Researcher: The target is a putative pterin-4-alpha-carbinolamine dehydratase from the Terrabacteria group: MSDLSREQCVKPQKGMPPLSGNEVDNLLPLAEGWLVIDSEEVPKLQKTFRFKRYKDALDFVVAVGWAADEQDHHPKITIEYGKVTVEWWTHVINGLHRNDFIMAAKTDEIYRSREDTKPRIS

The starting nanobody, numbered sequentially, is: QVQLVETGGGLVQPGGSLRLSCTASGFTSSAGPMTWYRQAPGKQRELVAVIFGITDSINYTDSVRGRFTISRDNTKNMVYLQMNSLKPEDTAVYYCNVLFSSSWGQGTQVTVSS

Folding the sequences together gives this model.
Amino acid sequence: MSDLSREQCVKPQKGMPPLSGNEVDNLLPLAEGWLVIDSEEVPKLQKTFRFKRYKDALDFVVAVGWAADEQDHHPKITIEYGKVTVEWWTHVINGLHRNDFIMAAKTDEIYRSREDTKPRIS
Amino acid sequence: QVQLVETGGGLVQPGGSLRLSCTASGFTSSAGPMTWYRQAPGKQRELVAVIFGITDSINYTDSVRGRFTISRDNTKNMVYLQMNSLKPEDTAVYYCNVLFSSSWGQGTQVTVSS
């Protein structure tokens, strides 16, 4: 299974079509737990992440923001007590691009790499 | 561009210790997640440790847990990796980076020789 989190985003061309429904269906299994939502007439990838402490949620938001800047592809992030909702889409094509799935995978890896999100063994 | 300089590598016997240092320039590392990776010959680069900037939340790959310690000094814009109880399988080039950055420094060689 390919590891999207290791891929780098590429600059999309204005006016190119978004991913087709079939292309999305092929990519979506690689983005476990992400949903395609239609918001403001634009399809977006959305996932909610849970945290016990607000500071841990802030830490996650900052890490996602740094990854977005490194890849020059930016999300909508909503932080609330106990949860963060992240939405990825590609503004220049008003829809989904492979970049959005790459960033979803990187977002998942940031969450998975945090000590506060792992089960305690001892 | 972010510029990363890793130092502190060397040749050490099994059971020995080394402290690696990372100087980051071109940005402030204090808020972003900083990492150490390593790459042994013929292997892919692997994550060793991460420290998050807000809470100092830290995680390690299982093979180094309990032996390595990541830390940061925000006044010097430095990140460190203290490596204790070194084993031959720790032999690699070690790199520091911002999580998911595609820009890499030269790394610092660690060689643990029995």

Modeller: All structures and outcomes here are computed, and none has been tested experimentally.

Researcher: The first step is I54→R/S57→E in the binder's CDR2. I54 rests against target D59 and V62, its backbone hydrogen-bonding to D59, while S57 only grazes the surface. What happens?

Modeller: The modelled interface deteriorates sharply, leaving no reliable pose. Arginine may suit the greasy V62 poorly, though either new charge could be responsible.

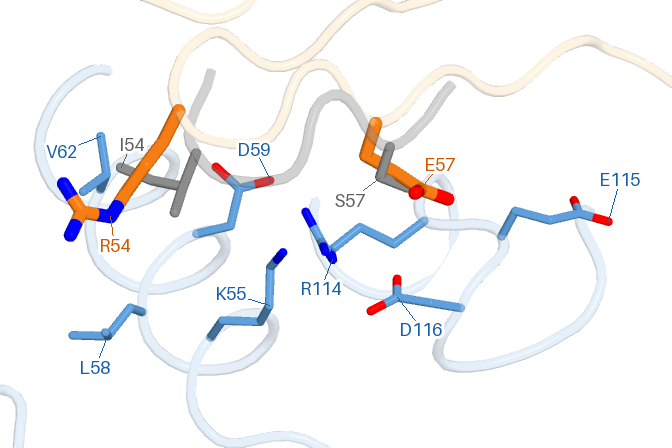
I54→R/S57→E near target D59, V62 and R114, with old side chains gray, new ones orange and target residues blue. Throughout, dashed lines are the polar contacts of just the one model drawn; the text counts only contacts that most of the models share.

Researcher: What about F27→N/N59→R? F27, in CDR1, leans on target W66, and N59, in CDR2, hydrogen-bonds to the backbone of target S113.

Modeller: That is a poorer predicted binder. The arginine forms salt bridges with target E109 and D116, but N27 holds no steady contact, and the framework loses its links to target R6 and E115. Those losses may outweigh the gains.

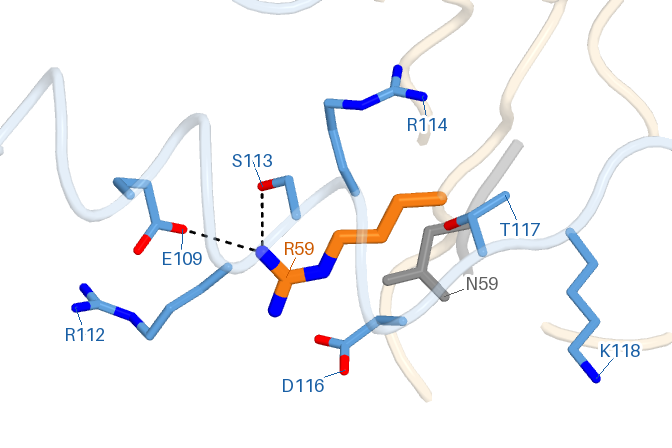
N59→R beside target E109, S113 and D116.

Researcher: And G32→V/F52→H? G32, in CDR1, skims target W66, while F52, in CDR2, lies against target D59, A63, I110 and R114.

Modeller: A far poorer predicted binder results, with no dependable placement. Histidine may be too polar for that partly hydrophobic site, though the valine could contribute.

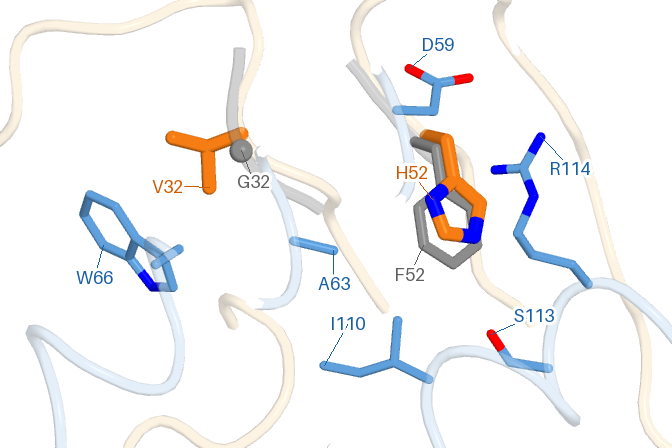
G32→V/F52→H near target A63, W66 and I110.

Researcher: In CDR3, F100 covers target K106, E109 and I110, with a backbone hydrogen bond to Q71, and S101 hydrogen-bonds to target E70. How does F100→L/S101→G fare?

Modeller: The modelled interface improves, and this becomes the template, the design later steps build on. Leucine keeps K106 and I110, while the binder's S102 takes over bonding to E70. Glycine's flexibility may allow that handover, but neither substitution is tested alone.

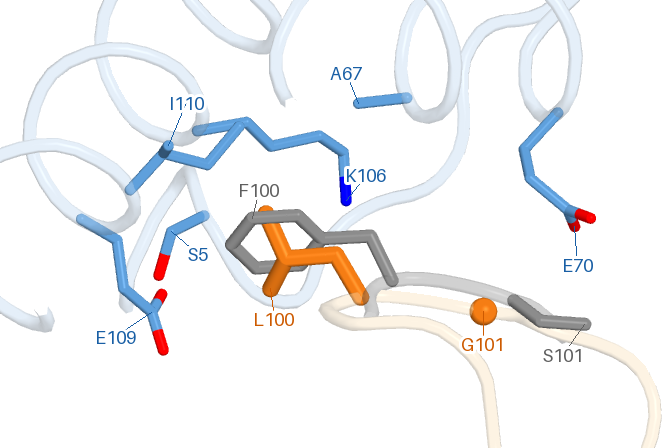
F100→L/S101→G near target E70, K106 and I110.

Researcher: Next is I54→N/S102→Y. I54 now touches target L58, D59 and V62, and S102 bonds to target E70.

Modeller: This is a much poorer predicted binder, with no trustworthy pose. Asparagine gives up hydrophobic surface and tyrosine crowds a small polar site, so either might be responsible.

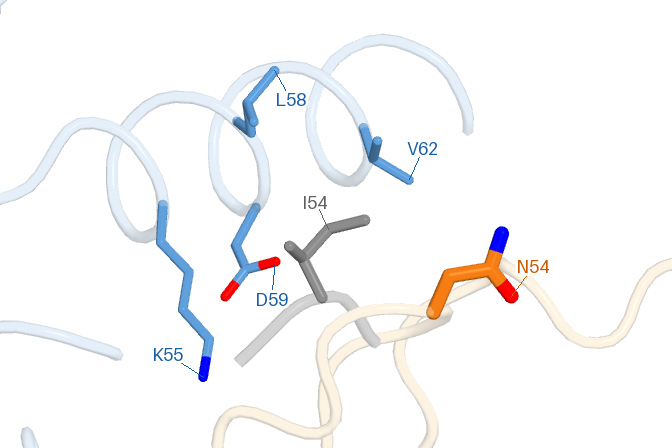
I54→N beside target L58, D59 and V62.

Researcher: How about A31→W/V98→Y? A31, in CDR1, brushes target V62 and W66, and V98, in CDR3, sits against W66.

Modeller: The modelled interface deteriorates. Tryptophan reaches V62 and tyrosine keeps W66, so the contacts leave the decline unexplained.

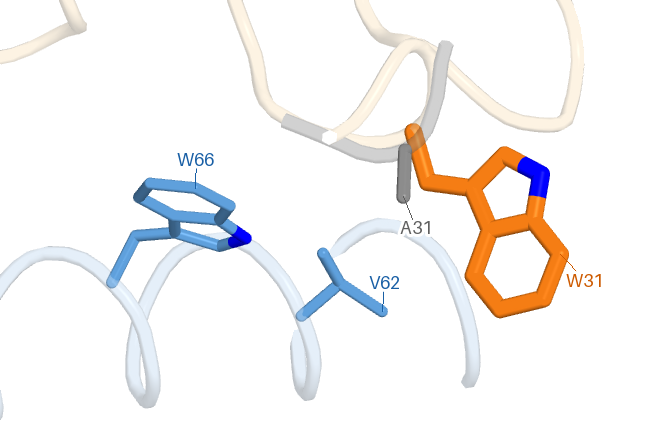
A31→W near target V62 and W66.

Researcher: Then F27→Y/F52→L, replacing the rings that meet target W66 and target D59, A63 and R114, respectively?

Modeller: It is a far poorer predicted binder and finds no convincing position. Leucine is hydrophobic but not flat, so shape may matter at 52.

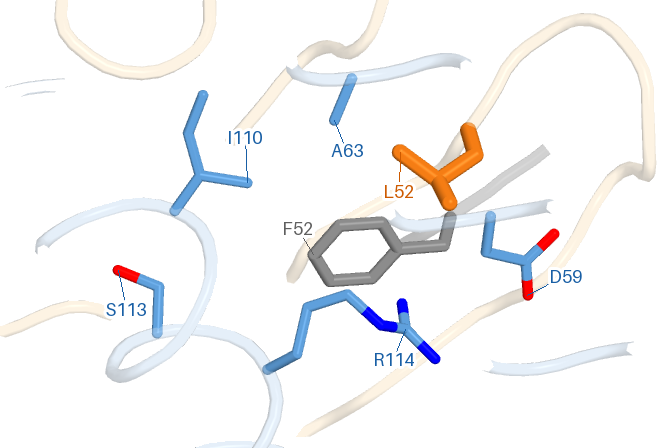
F52→L near target D59, A63 and R114.

Researcher: Consider T55→E/L99→V. T55, in CDR2, touches target K55 and hydrogen-bonds to target D59 through backbone and side chain. L99, in CDR3, contacts target I110.

Modeller: The modelled interface deteriorates severely, and the pose becomes uncertain. Glutamate would probably repel D59, and valine may fall short of I110.

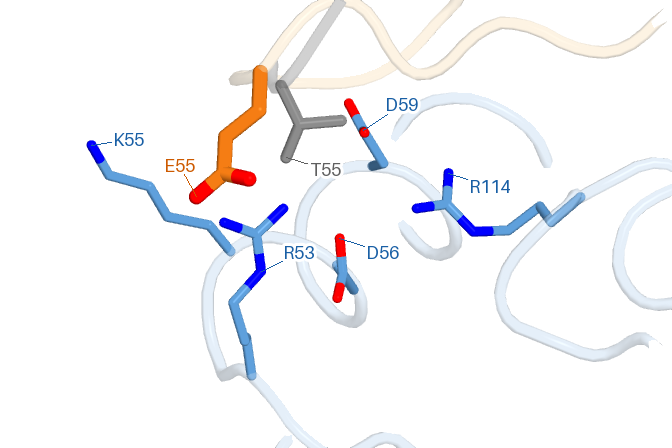
T55→E laid onto the earlier design's pose, near target K55, D56 and D59.

Researcher: What of S57→N/N59→Y? S57 lies at the fringe of target D59 and R114, while the binder's N59 bonds to target S113's backbone and touches E115.

Modeller: That makes a much poorer predicted binder. N57 gains hydrogen bonds to target R53 and D56, but tyrosine merely rests on S113. The missing backbone bond may be the cost.

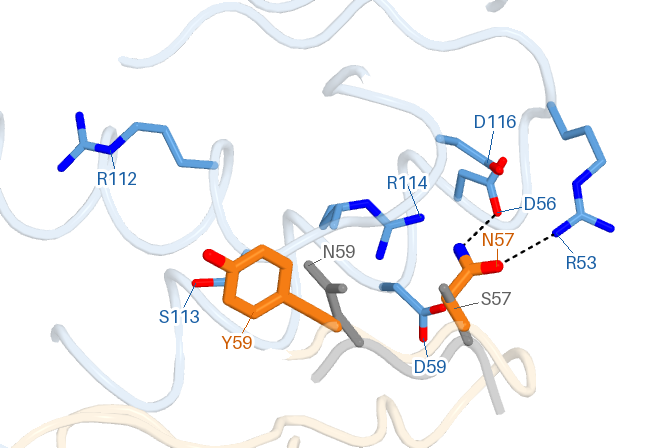
S57→N/N59→Y near target R53, D56 and S113.

Researcher: And F52→K/V98→G, changing the ring against target D59, A63 and R114 and the valine against target W66?

Modeller: The modelled interface deteriorates drastically, with no credible pose. Both hydrophobic side chains are gone, and lysine might also be repelled by R114.

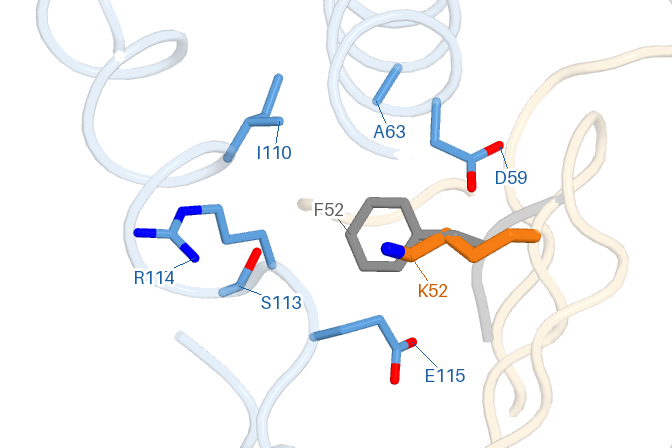
F52→K near target D59, A63 and R114.

Researcher: In CDR2, G53 hardly reaches target D59, and I54 covers target L58, D59 and V62. What does G53→R/I54→F do?

Modeller: It gives a far poorer predicted binder. Phenylalanine retains isoleucine's contacts, and the arginine makes no salt bridge. Loop strain is possible, but the contacts show no cause.

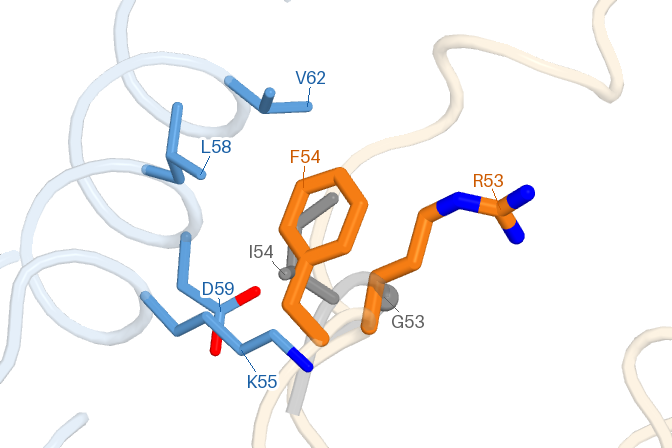
G53→R/I54→F beside target L58, D59 and V62.

Researcher: Take F52→L/L99→I, where F52 meets target D59, A63 and R114, and L99 meets target I110.

Modeller: The modelled interface deteriorates heavily, and no pose is reliable. Leucine at 52 has now fared badly with different partners, which casts suspicion on losing the ring.

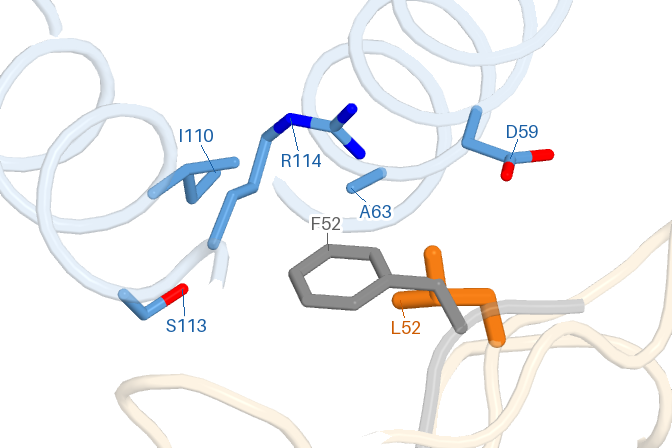
F52→L near target A63, I110 and R114.

Researcher: What about I54→V/S57→D? I54 lies on target L58, D59 and V62, with S57 just within reach of target D59 and R114.

Modeller: The result is a poorer predicted binder. Valine preserves the contacts. Aspartate forms salt bridges with target R53 and R114 but sits near the acidic D56 and D59, which may cancel the benefit.

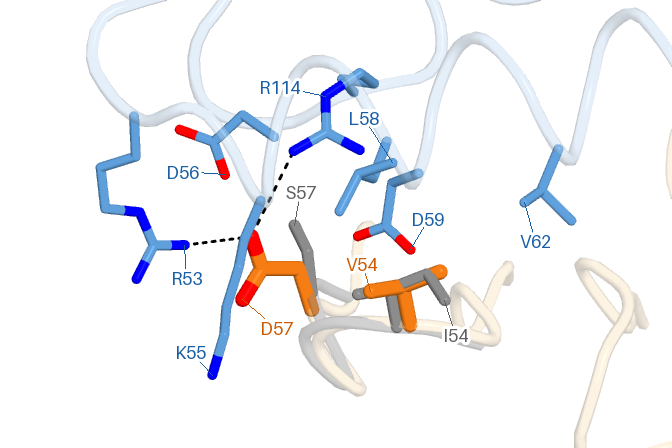
I54→V/S57→D among target R53, D56, D59, V62 and R114.

Researcher: And G32→P/F52→Y? G32 grazes target V62 and W66, while F52 rests on target D59, A63 and R114.

Modeller: The modelled interface deteriorates greatly. Proline reaches W66, and tyrosine hydrogen-bonds to target S113 and the I110 backbone but leaves A63. The hydroxyl may displace the ring, or proline may distort CDR1.

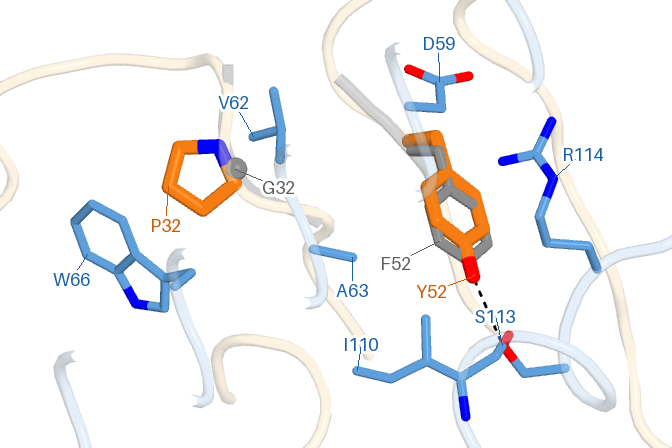
G32→P/F52→Y near target A63, W66, I110 and S113.

Researcher: How does F52→M/N59→L fare, replacing the ring on target A63 and R114 and the amide bonded to target S113?

Modeller: It is a far poorer predicted binder, without a settled pose. Methionine lacks the flat face and leucine cannot make that hydrogen bond, so both plausibly hurt.

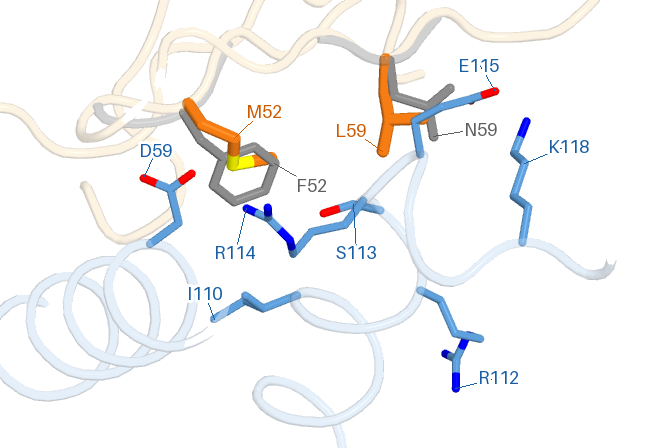
F52→M/N59→L laid onto the earlier design's pose, near target D59, S113 and R114.

Researcher: Next comes T55→E/S57→N. T55 bonds to target D59, which S57 only brushes.

Modeller: The modelled interface deteriorates steeply, leaving the placement uncertain. Repulsion between glutamate and D59 again fits, though N57 has also appeared in an earlier decline.

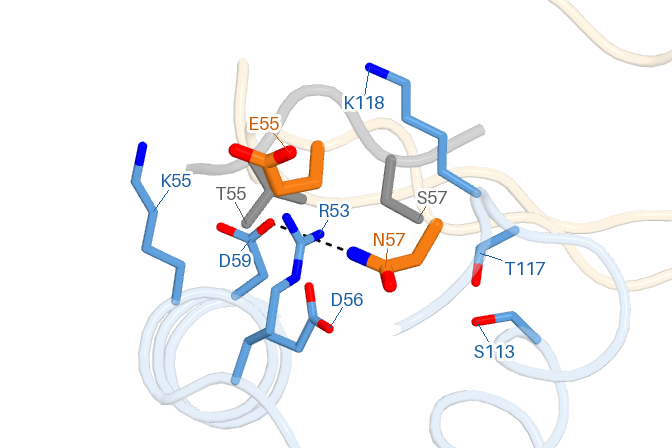
T55→E/S57→N near target R53, D56 and D59.

Researcher: In CDR3, V98 touches target W66 and G101 skims target E70. What about V98→I/G101→D?

Modeller: A much poorer predicted binder emerges, with no convincing pose. Aspartate may repel E70 or restrict the loop, though isoleucine's extra bulk could matter too.

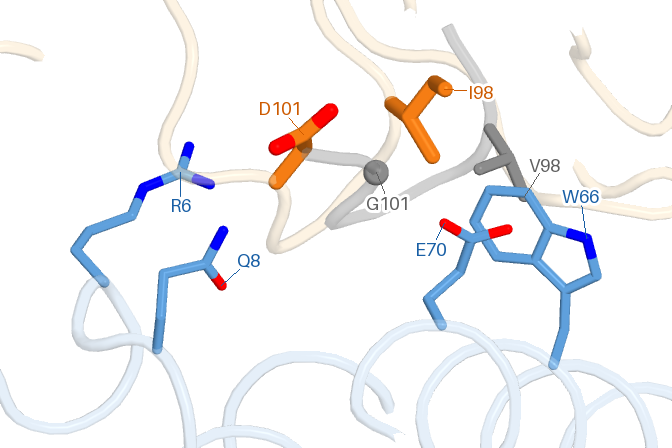
V98→I/G101→D near target W66 and E70.

Researcher: And G32→L/T55→S? G32 scarcely meets target V62 and W66, while T55 touches target K55 and bonds to D59.

Modeller: This is a better predicted binder and becomes the template. Leucine settles against W66, and serine keeps both hydrogen bonds to D59. The binder's S57 gains a bond to target R53, while its R65 loses a salt bridge with target E115. Covering W66 while preserving the hydroxyl probably helps, but the credit cannot be divided.

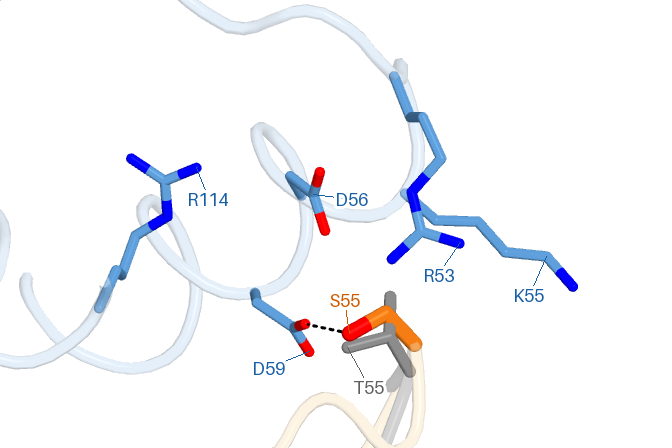
T55→S beside target R53, K55 and D59.

Researcher: What about L100→A/S102→G? L100 lies against target K106, E109 and I110, and S102 hydrogen-bonds to target E70.

Modeller: The modelled interface is essentially unchanged, so the template stays. Alanine still touches I110, and glycine bonds to E70 through its backbone, suggesting neither original side chain is essential.

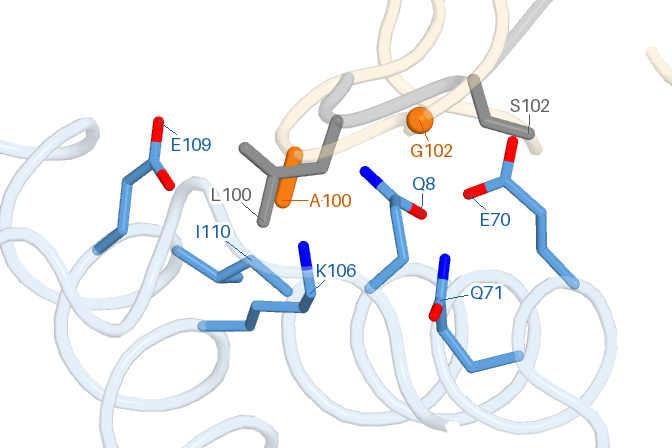
L100→A/S102→G near target E70, K106 and I110.

Researcher: Which design comes out best overall?

Modeller: The one carrying G32→L/T55→S/F100→L/S101→G, a far better predicted binder than the start, with a confidently modelled interface: QVQLVETGGGLVQPGGSLRLSCTASGFTSSALPMTWYRQAPGKQRELVAVIFGISDSINYTDSVRGRFTISRDNTKNMVYLQMNSLKPEDTAVYYCNVLLGSSWGQGTQVTVSS

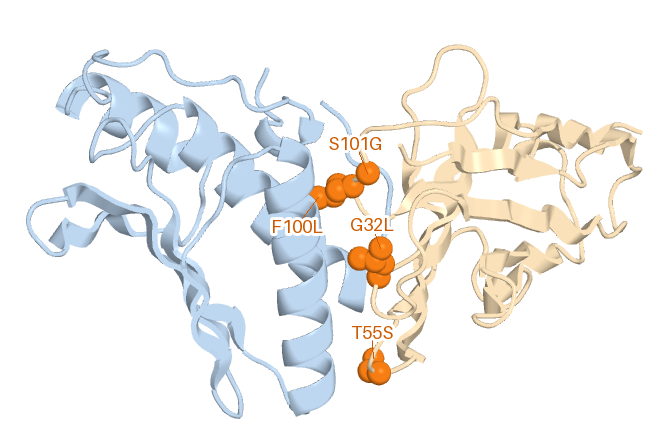
The whole final complex, with the target pale blue, the binder pale orange and side chains that differ from the start as orange spheres.

Researcher: What does this target want from a binder?

Modeller: The predictions favor hydrophobic cover on its helices: phenylalanine at binder position 52 against target D59 and R114, isoleucine at 54 on L58 and V62, leucine at 32 and valine at 98 on W66, and leucine at 99 on I110. They also favor small polar partners: serine at 55 for target D59, serine at 57 for R53, and asparagine at 59 for the S113 backbone. Glycine at 101 accompanies a hydrogen bond from 102 to target E70, and 100 and 102 tolerate smaller residues.

They disfavor replacing F52 or I54, putting acids near target D59 or E70, and adding aromatic bulk at 31 and 98. Extra salt bridges are no guarantee of improvement. Because substitutions come in pairs, each single-position preference remains an inference.